Biochemist: The target is UPF0102 protein DCR42_03315 from Flavobacteriia.

Target sequence: MAEHNLFGKEAEAKAKAYLLNKGYALLEQNYRAGRAEVDLLMQKKEKLICIEVKARSTDFFGTPQQFISSKKIKLLVEAVNHYLEENQMDLEVRFDVIAITIQGQNWKLKHLKNAFYAWE

Starting minibinder: QISPERWELIAQAMDILTDELLSNPDDPNRVLLGPDGKPLEPDDDDENSTEEAQRRGREILDALQ

Predicted structure:
Amino acid sequence: MAEHNLFGKEAEAKAKAYLLNKGYALLEQNYRAGRAEVDLLMQKKEKLICIEVKARSTDFFGTPQQFISSKKIKLLVEAVNHYLEENQMDLEVRFDVIAITIQGQNWKLKHLKNAFYAWE
Amino acid sequence: QISPERWELIAQAMDILTDELLSNPDDPNRVLLGPDGKPLEPDDDDENSTEEAQRRGREILDALQ
């Protein structure tokens, strides 16, 4: 129980550090708008980047499901639109997924840029 | 103009892809991170691995239709 919470929090921290190292600017962490929560809101150039972090440890059985439903996508879109309106920003929005796998002490990351719109 | 039915398929494809990525830690296109979250080796921008993952996601989406 507590180890799975620690994995999620540490995975978000690793994703944030990775993106900062790649030149992304952090705008919000765990941004809440209504019923939605965005793991990381970042900016790179003229794009607002909405990031969902997914993590799994190969050392632990029964990791909770971390599915992205169409309902969650709708809530994320609503949260991002609220952020843009609240801050009077006119930026193109990109949705990314960062998948982190923990195997022992090894943290491996995959950054999926433009995860939703590239498949339309 | 993405229909509600299309959005459901995209969501399903995304879930399948992310489950594949989370279940296969030995994928050579992953970035190994140090304790500070920085890559442990000099990394190229991972545009090729992003394109590969997007191609896989499209394959999954096409198979759902």

Structural biologist: All the structures and changes in binding here come from prediction, not measurement.

Biochemist: What does p.Gly57Glu do in the binder's second helix?

Structural biologist: It is predicted to weaken binding. Gly57 only grazes target Trp119, and with glutamate the model finds no convincing complex. There may be little room for a charged side chain here.

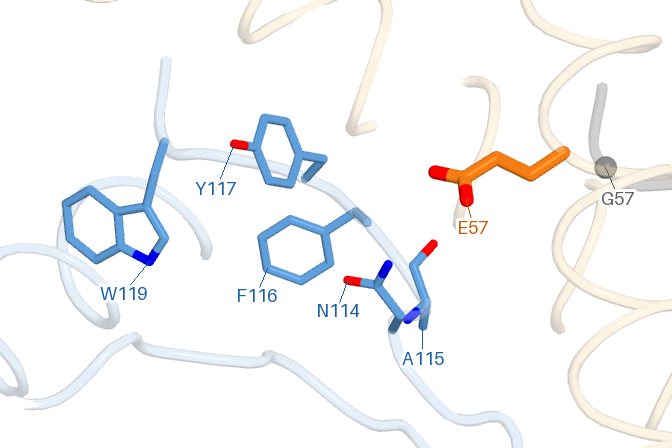
The p.Gly57Glu site near target Phe116, Tyr117 and Trp119, with the old side chain gray, the new one orange and target residues blue. Throughout, dashed lines are the polar contacts of just the one model drawn; the text goes by what most predictions agree on, which may be fewer bonds.

Biochemist: And p.Ala13Gly with p.Met14Gln, in the first helix?

Structural biologist: That variant is far less likely to bind, by the model. Ala13 rests on target Trp119, while Met14 lies against target Val97, Ala115, Phe116 and Trp119. No reliable placement emerges afterward. Glycine may loosen the helix and glutamine may be too polar, but their effects can't be separated.

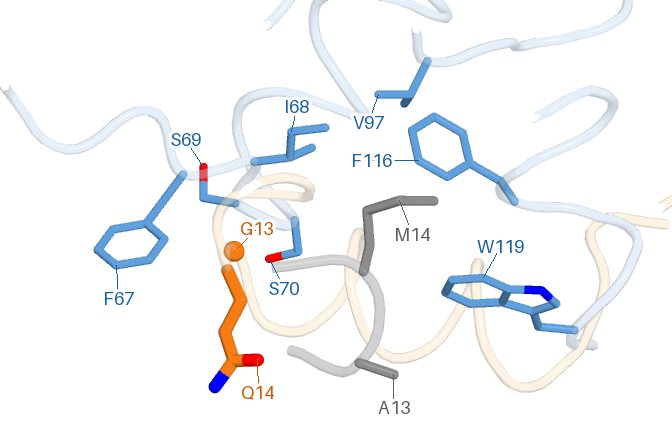
The p.Ala13Gly and p.Met14Gln variant overlaid on the parent's pose, near target Val97, Phe116 and Trp119.

Biochemist: What about p.Asp19Trp and p.Leu22Gln, further along that helix?

Structural biologist: Predicted binding is greatly reduced, and the binder's position becomes uncertain. In the parent sequence, Asp19 forms a salt bridge with target Arg56, and Leu22 sits against target Lys54, Ala55, Arg56 and Ala99. Losing either the charge or the nonpolar packing could be responsible.

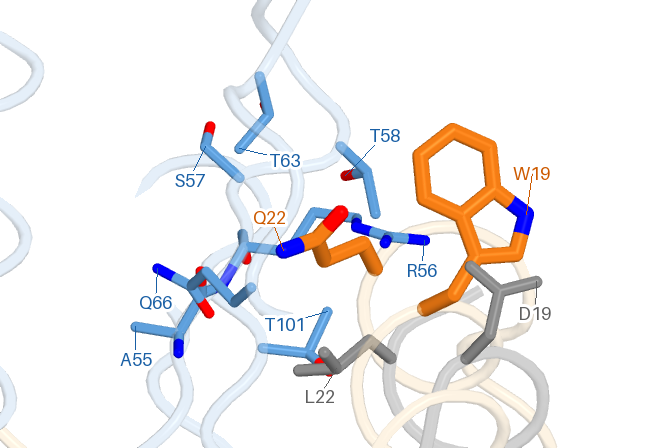
The p.Asp19Trp and p.Leu22Gln variant superimposed on the parent's pose, near target Ala55 and Arg56.

Biochemist: How does p.Leu33Ala fare, in the binder's strand?

Structural biologist: It is predicted to impair binding severely, leaving no dependable complex. Leu33 contacts target Lys14, Trp107 and Leu109 and pairs its backbone with Trp107. Alanine could still make that backbone hydrogen bond, so the missing hydrophobic bulk probably matters.

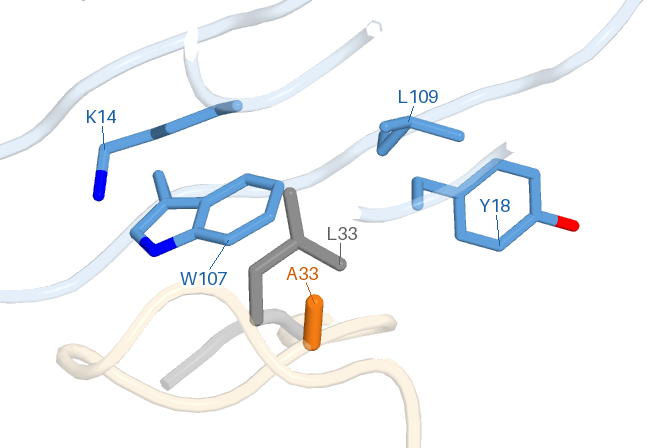
The p.Leu33Ala site with target Lys14, Trp107 and Leu109.

Biochemist: What happens with p.Met14Phe?

Structural biologist: Predicted binding is essentially unchanged, so the starting design remains the parent sequence. Phenylalanine touches the same four target residues as methionine, suggesting that either large nonpolar side chain serves. Binder Ile10 gains contact with target Trp119, while binder Arg6 loses a hydrogen bond to target Glu120.

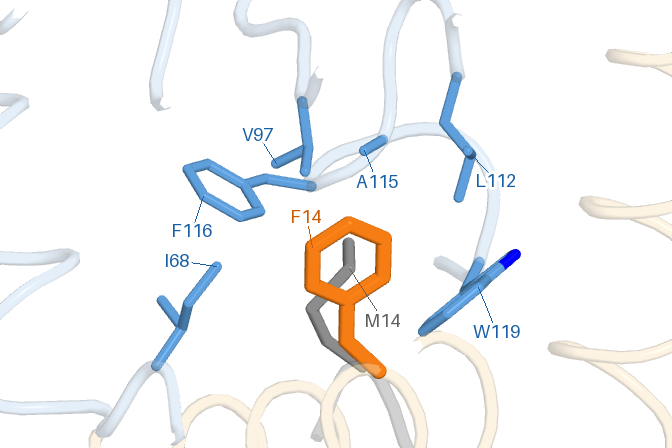
The p.Met14Phe site with target Val97, Ala115, Phe116 and Trp119.

Biochemist: And p.Thr18Leu, one helical turn along?

Structural biologist: This mutation is predicted to strengthen binding and enters the parent sequence. Threonine lies against target Lys54, whereas leucine reaches target Ile68 and Val97, taking over the Val97 contact from binder Met14. A longer, wholly nonpolar side chain seems to suit these greasy neighbors.

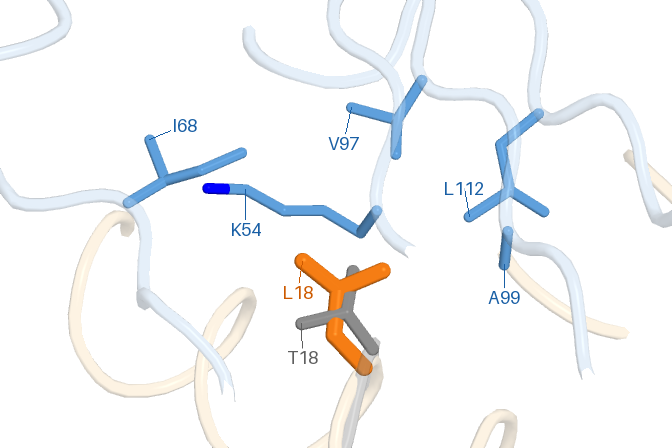
The p.Thr18Leu site with target Lys54, Ile68 and Val97.

Biochemist: What does p.Gln54His do in the second helix?

Structural biologist: Predicted binding is improved, and the mutation is kept. Like glutamine, histidine touches target Ala118 and hydrogen-bonds to target Trp119 and the Lys113 backbone. It also reaches target Leu112, so the ring may add packing while preserving polar contacts.

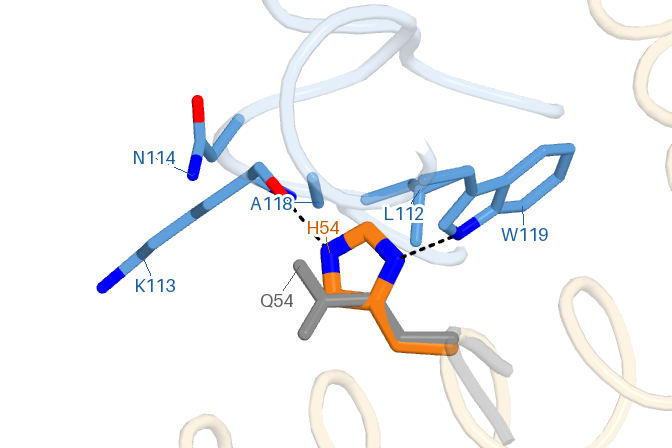
The p.Gln54His site with target Leu112, Lys113, Ala118 and Trp119.

Biochemist: How about p.Asp15Ser with p.Leu21Ile, both in the first helix?

Structural biologist: The variant is predicted to bind more tightly and becomes the parent sequence. Asp15 hydrogen-bonds to the backbone of target Phe67 and Ile68; serine keeps the Ile68 bond without carrying a charge. Ile21 settles against target Lys110, which leucine only brushes, and binder Asp26 gains a salt bridge with target Lys108. Neither mutation can be credited alone.

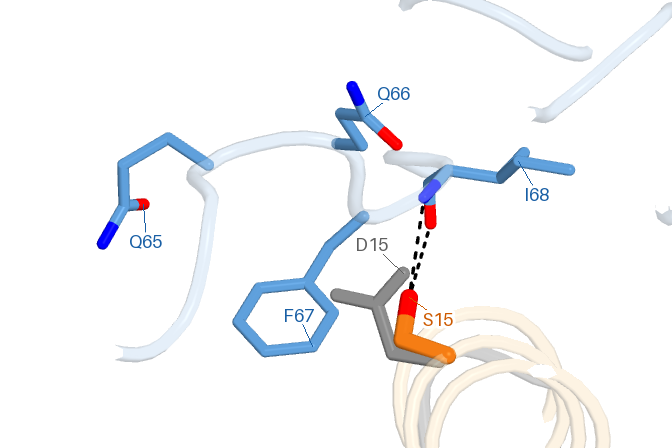
The p.Asp15Ser site with target Gln66, Phe67 and Ile68.

Biochemist: And p.Ile2Val, near the amino terminus, with p.Ser15Pro?

Structural biologist: Together they are predicted to weaken binding sharply, with no trustworthy docking. Ile2 touches target Glu120, and Ser15 bonds to target Ile68. Proline lacks the hydroxyl and tends to disrupt helices, making it the likelier cause, though it isn't isolated.

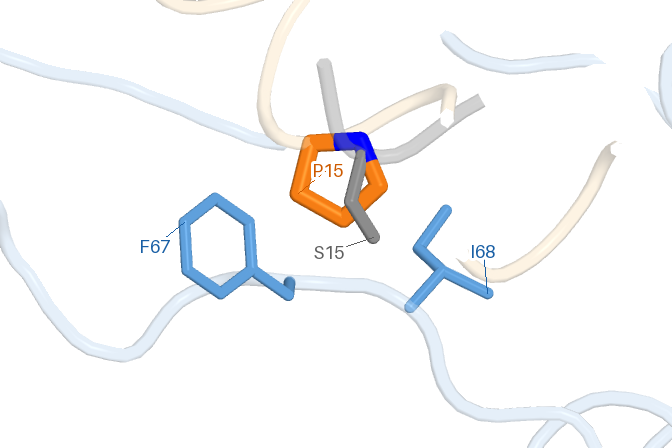
The p.Ser15Pro site, with the variant overlaid on the parent's pose, near target Phe67 and Ile68.

Biochemist: What about p.Pro25Ile and p.Asp26Asn, in the loop after that helix?

Structural biologist: Predicted binding stays about level, and neither is adopted. Ile25 keeps proline's contact with target Gln103 and its backbone bond to target Lys108, but loses target Thr58 and Thr101. Asn26 gives up the salt bridge. These lost contacts appear dispensable.

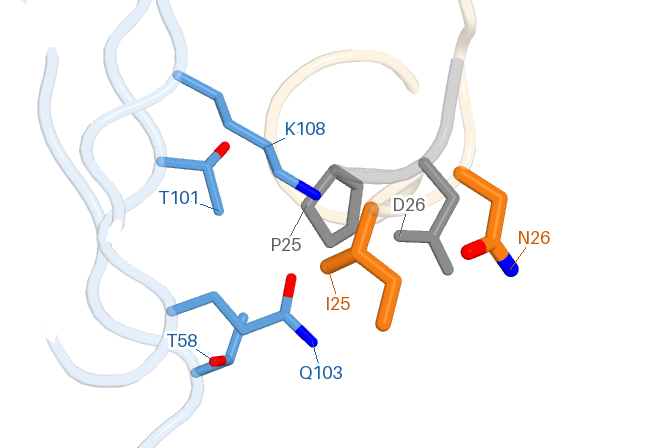
The p.Pro25Ile and p.Asp26Asn sites with target Thr58, Thr101, Gln103 and Lys108.

Biochemist: How do p.Ala13Met and p.Leu33Phe fare together?

Structural biologist: The variant is predicted to bind much more weakly. Met13 loses alanine's contact with target Trp119, and binder Ile2, Arg6 and Trp7 lose contacts too. Phe33 keeps target Trp107 and Leu109 but trades Lys14 for Tyr18. Added bulk at either site may shift the binder.

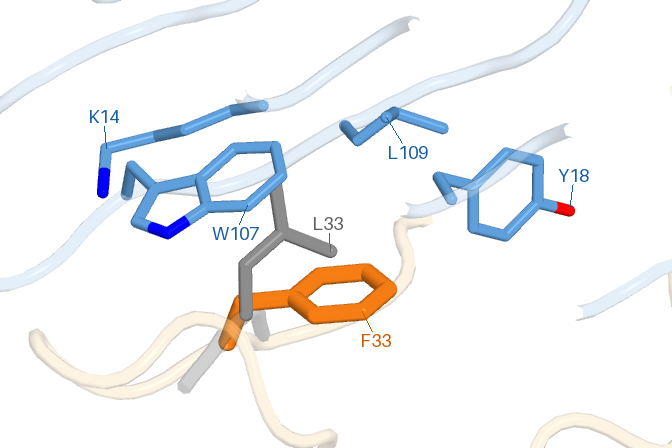
The p.Leu33Phe site with target Lys14, Tyr18, Trp107 and Leu109.

Biochemist: And p.Asp26Asn by itself?

Structural biologist: Predicted binding hardly changes, so the parent sequence stands. Asparagine only skims target Gln103 and Lys108. Aspartate's salt bridge to Lys108 evidently adds little, perhaps because water competes for both charges.

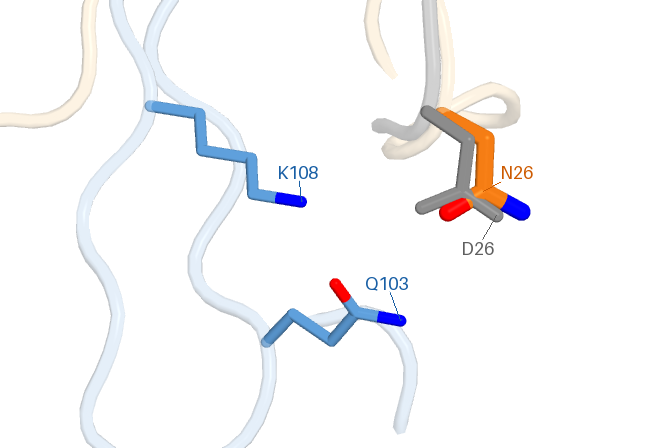
The p.Asp26Asn site with target Gln103 and Lys108.

Biochemist: What does p.Asp46Ser do, in the loop before the second helix?

Structural biologist: It leaves predicted binding much the same and isn't retained. Aspartate pairs with target Lys113, while serine makes no lasting contact. Neighboring acidic binder residues may compensate.

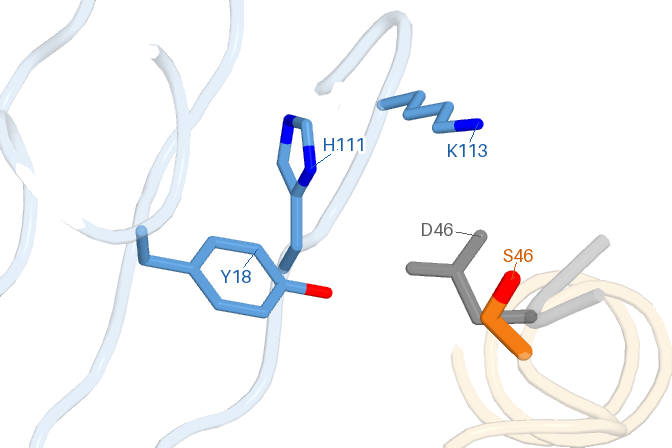
The p.Asp46Ser site near target His111 and Lys113.

Biochemist: What about p.Leu22Asn?

Structural biologist: It is predicted to impair binding greatly. Leucine contacts target Lys54, Ala55, Arg56, Ala99 and Ile100. Asparagine keeps only Arg56 among those, though it still hydrogen-bonds to target Thr101. This site seems to need nonpolar bulk, which also fits the earlier glutamine variant.

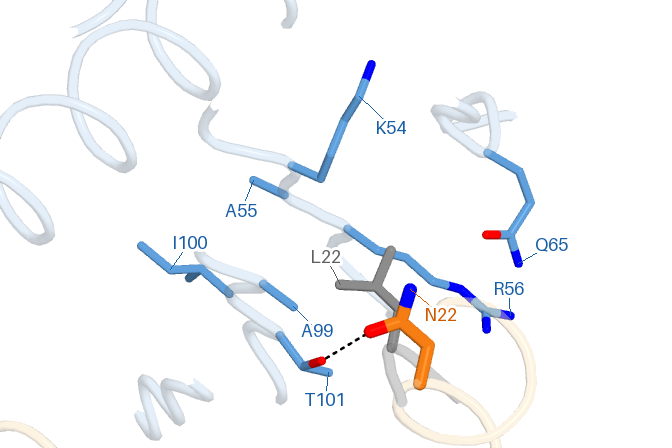
The p.Leu22Asn site with target Lys54, Ala55, Arg56, Ala99, Ile100 and Thr101.

Biochemist: And p.Leu17Val with p.Leu18Arg?

Structural biologist: By the model, this variant is much less likely to bind, and it has no well-defined placement. Leu17 rests on target Trp119, and Leu18 on target Ile68 and Val97. Arginine would push a charge into that hydrophobic patch, though the shorter valine could also contribute.

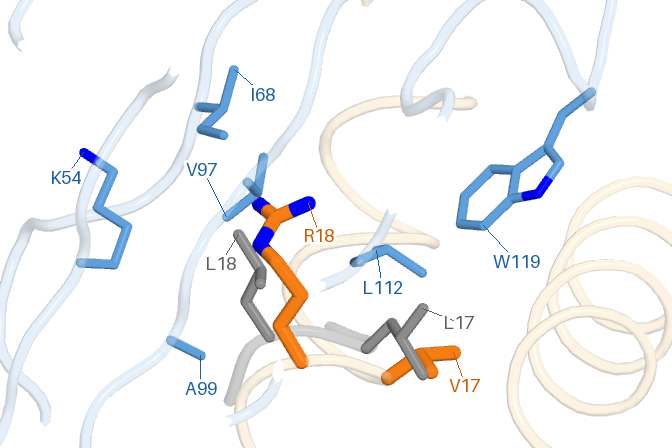
The p.Leu17Val and p.Leu18Arg variant laid over the parent's pose, near target Ile68, Val97 and Trp119.

Biochemist: How about p.Arg6Tyr in the first helix with p.Arg30His just before the strand?

Structural biologist: Predicted binding is reduced. Tyr6 loses arginine's hydrogen bond to the backbone of target Trp119. His30 still touches target Lys108 but no longer Lys110. Arginine's reach may help at either position.

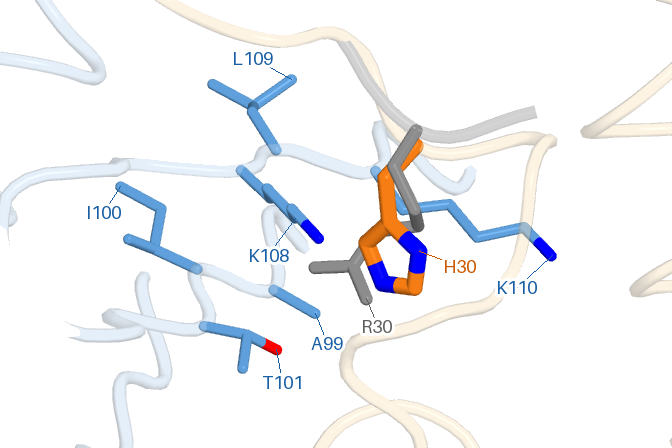
The p.Arg30His site with target Lys108 and Lys110.

Biochemist: What happens with p.Leu22Phe and the loop mutation p.Glu47Asp?

Structural biologist: The pair is predicted to improve binding and is carried forward. Phe22 keeps leucine's packing partners, adds target Phe67, and lies against target Thr101 in place of a backbone hydrogen bond. Asp47 preserves glutamate's salt bridge with target Lys113, and binder Thr50 gains a bond to that residue's backbone. The ring plausibly fills its site better, but neither mutation is tested alone.

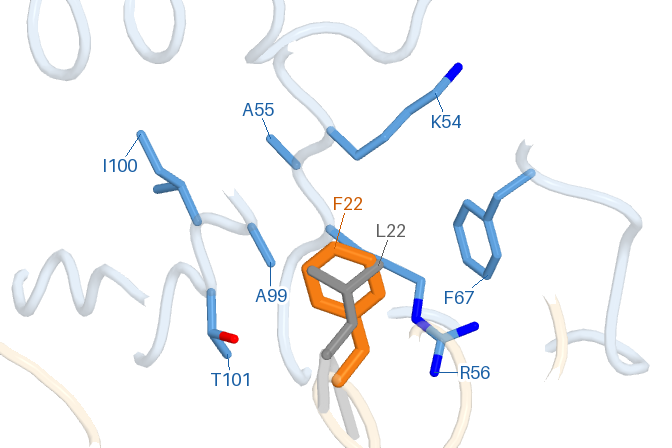
The p.Leu22Phe site with target Lys54, Arg56, Phe67, Ala99 and Thr101.

Biochemist: Which design is best overall?

Structural biologist: That variant, which is predicted to bind far more tightly than the starting design. It carries p.Asp15Ser, p.Thr18Leu, p.Leu21Ile, p.Leu22Phe, p.Glu47Asp and p.Gln54His.

Final sequence: QISPERWELIAQAMSILLDEIFSNPDDPNRVLLGPDGKPLEPDDDDDNSTEEAHRRGREILDALQ

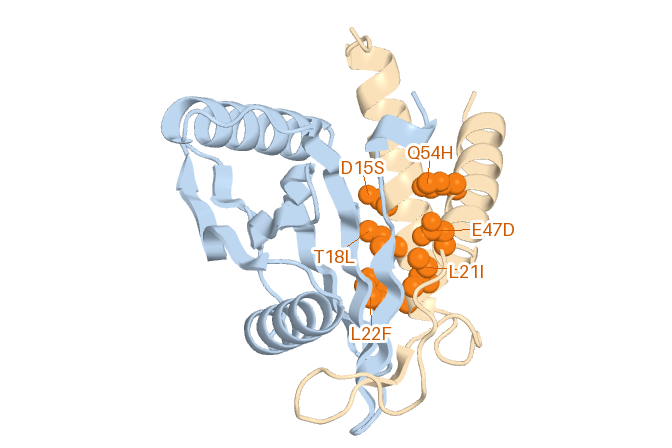
The whole final complex, with the target pale blue, the binder pale orange and side chains that differ from the start as orange spheres.

Biochemist: So what does this target want from a binder?

Structural biologist: The predictions favor a hydrophobic face on the first helix: methionine or phenylalanine at 14 against target Phe116 and Trp119, leucine at 18 against target Ile68 and Val97, and a large nonpolar residue at 22 beside target Ala99. They also favor leucine at 33 on a strand paired with target Trp107, and histidine at 54 for both packing and hydrogen bonds. Serine at 15 with isoleucine at 21 works as a pair, while the salt bridges from 26 and 46 each look optional.

They argue against shrinking Leu33, putting a polar residue at 22 or placing glutamate at 57. Less certainly, since these come from paired mutations, they disfavor polar or charged residues at 14 and 18, proline at 15, and replacing Ala13 or the two arginines at 6 and 30.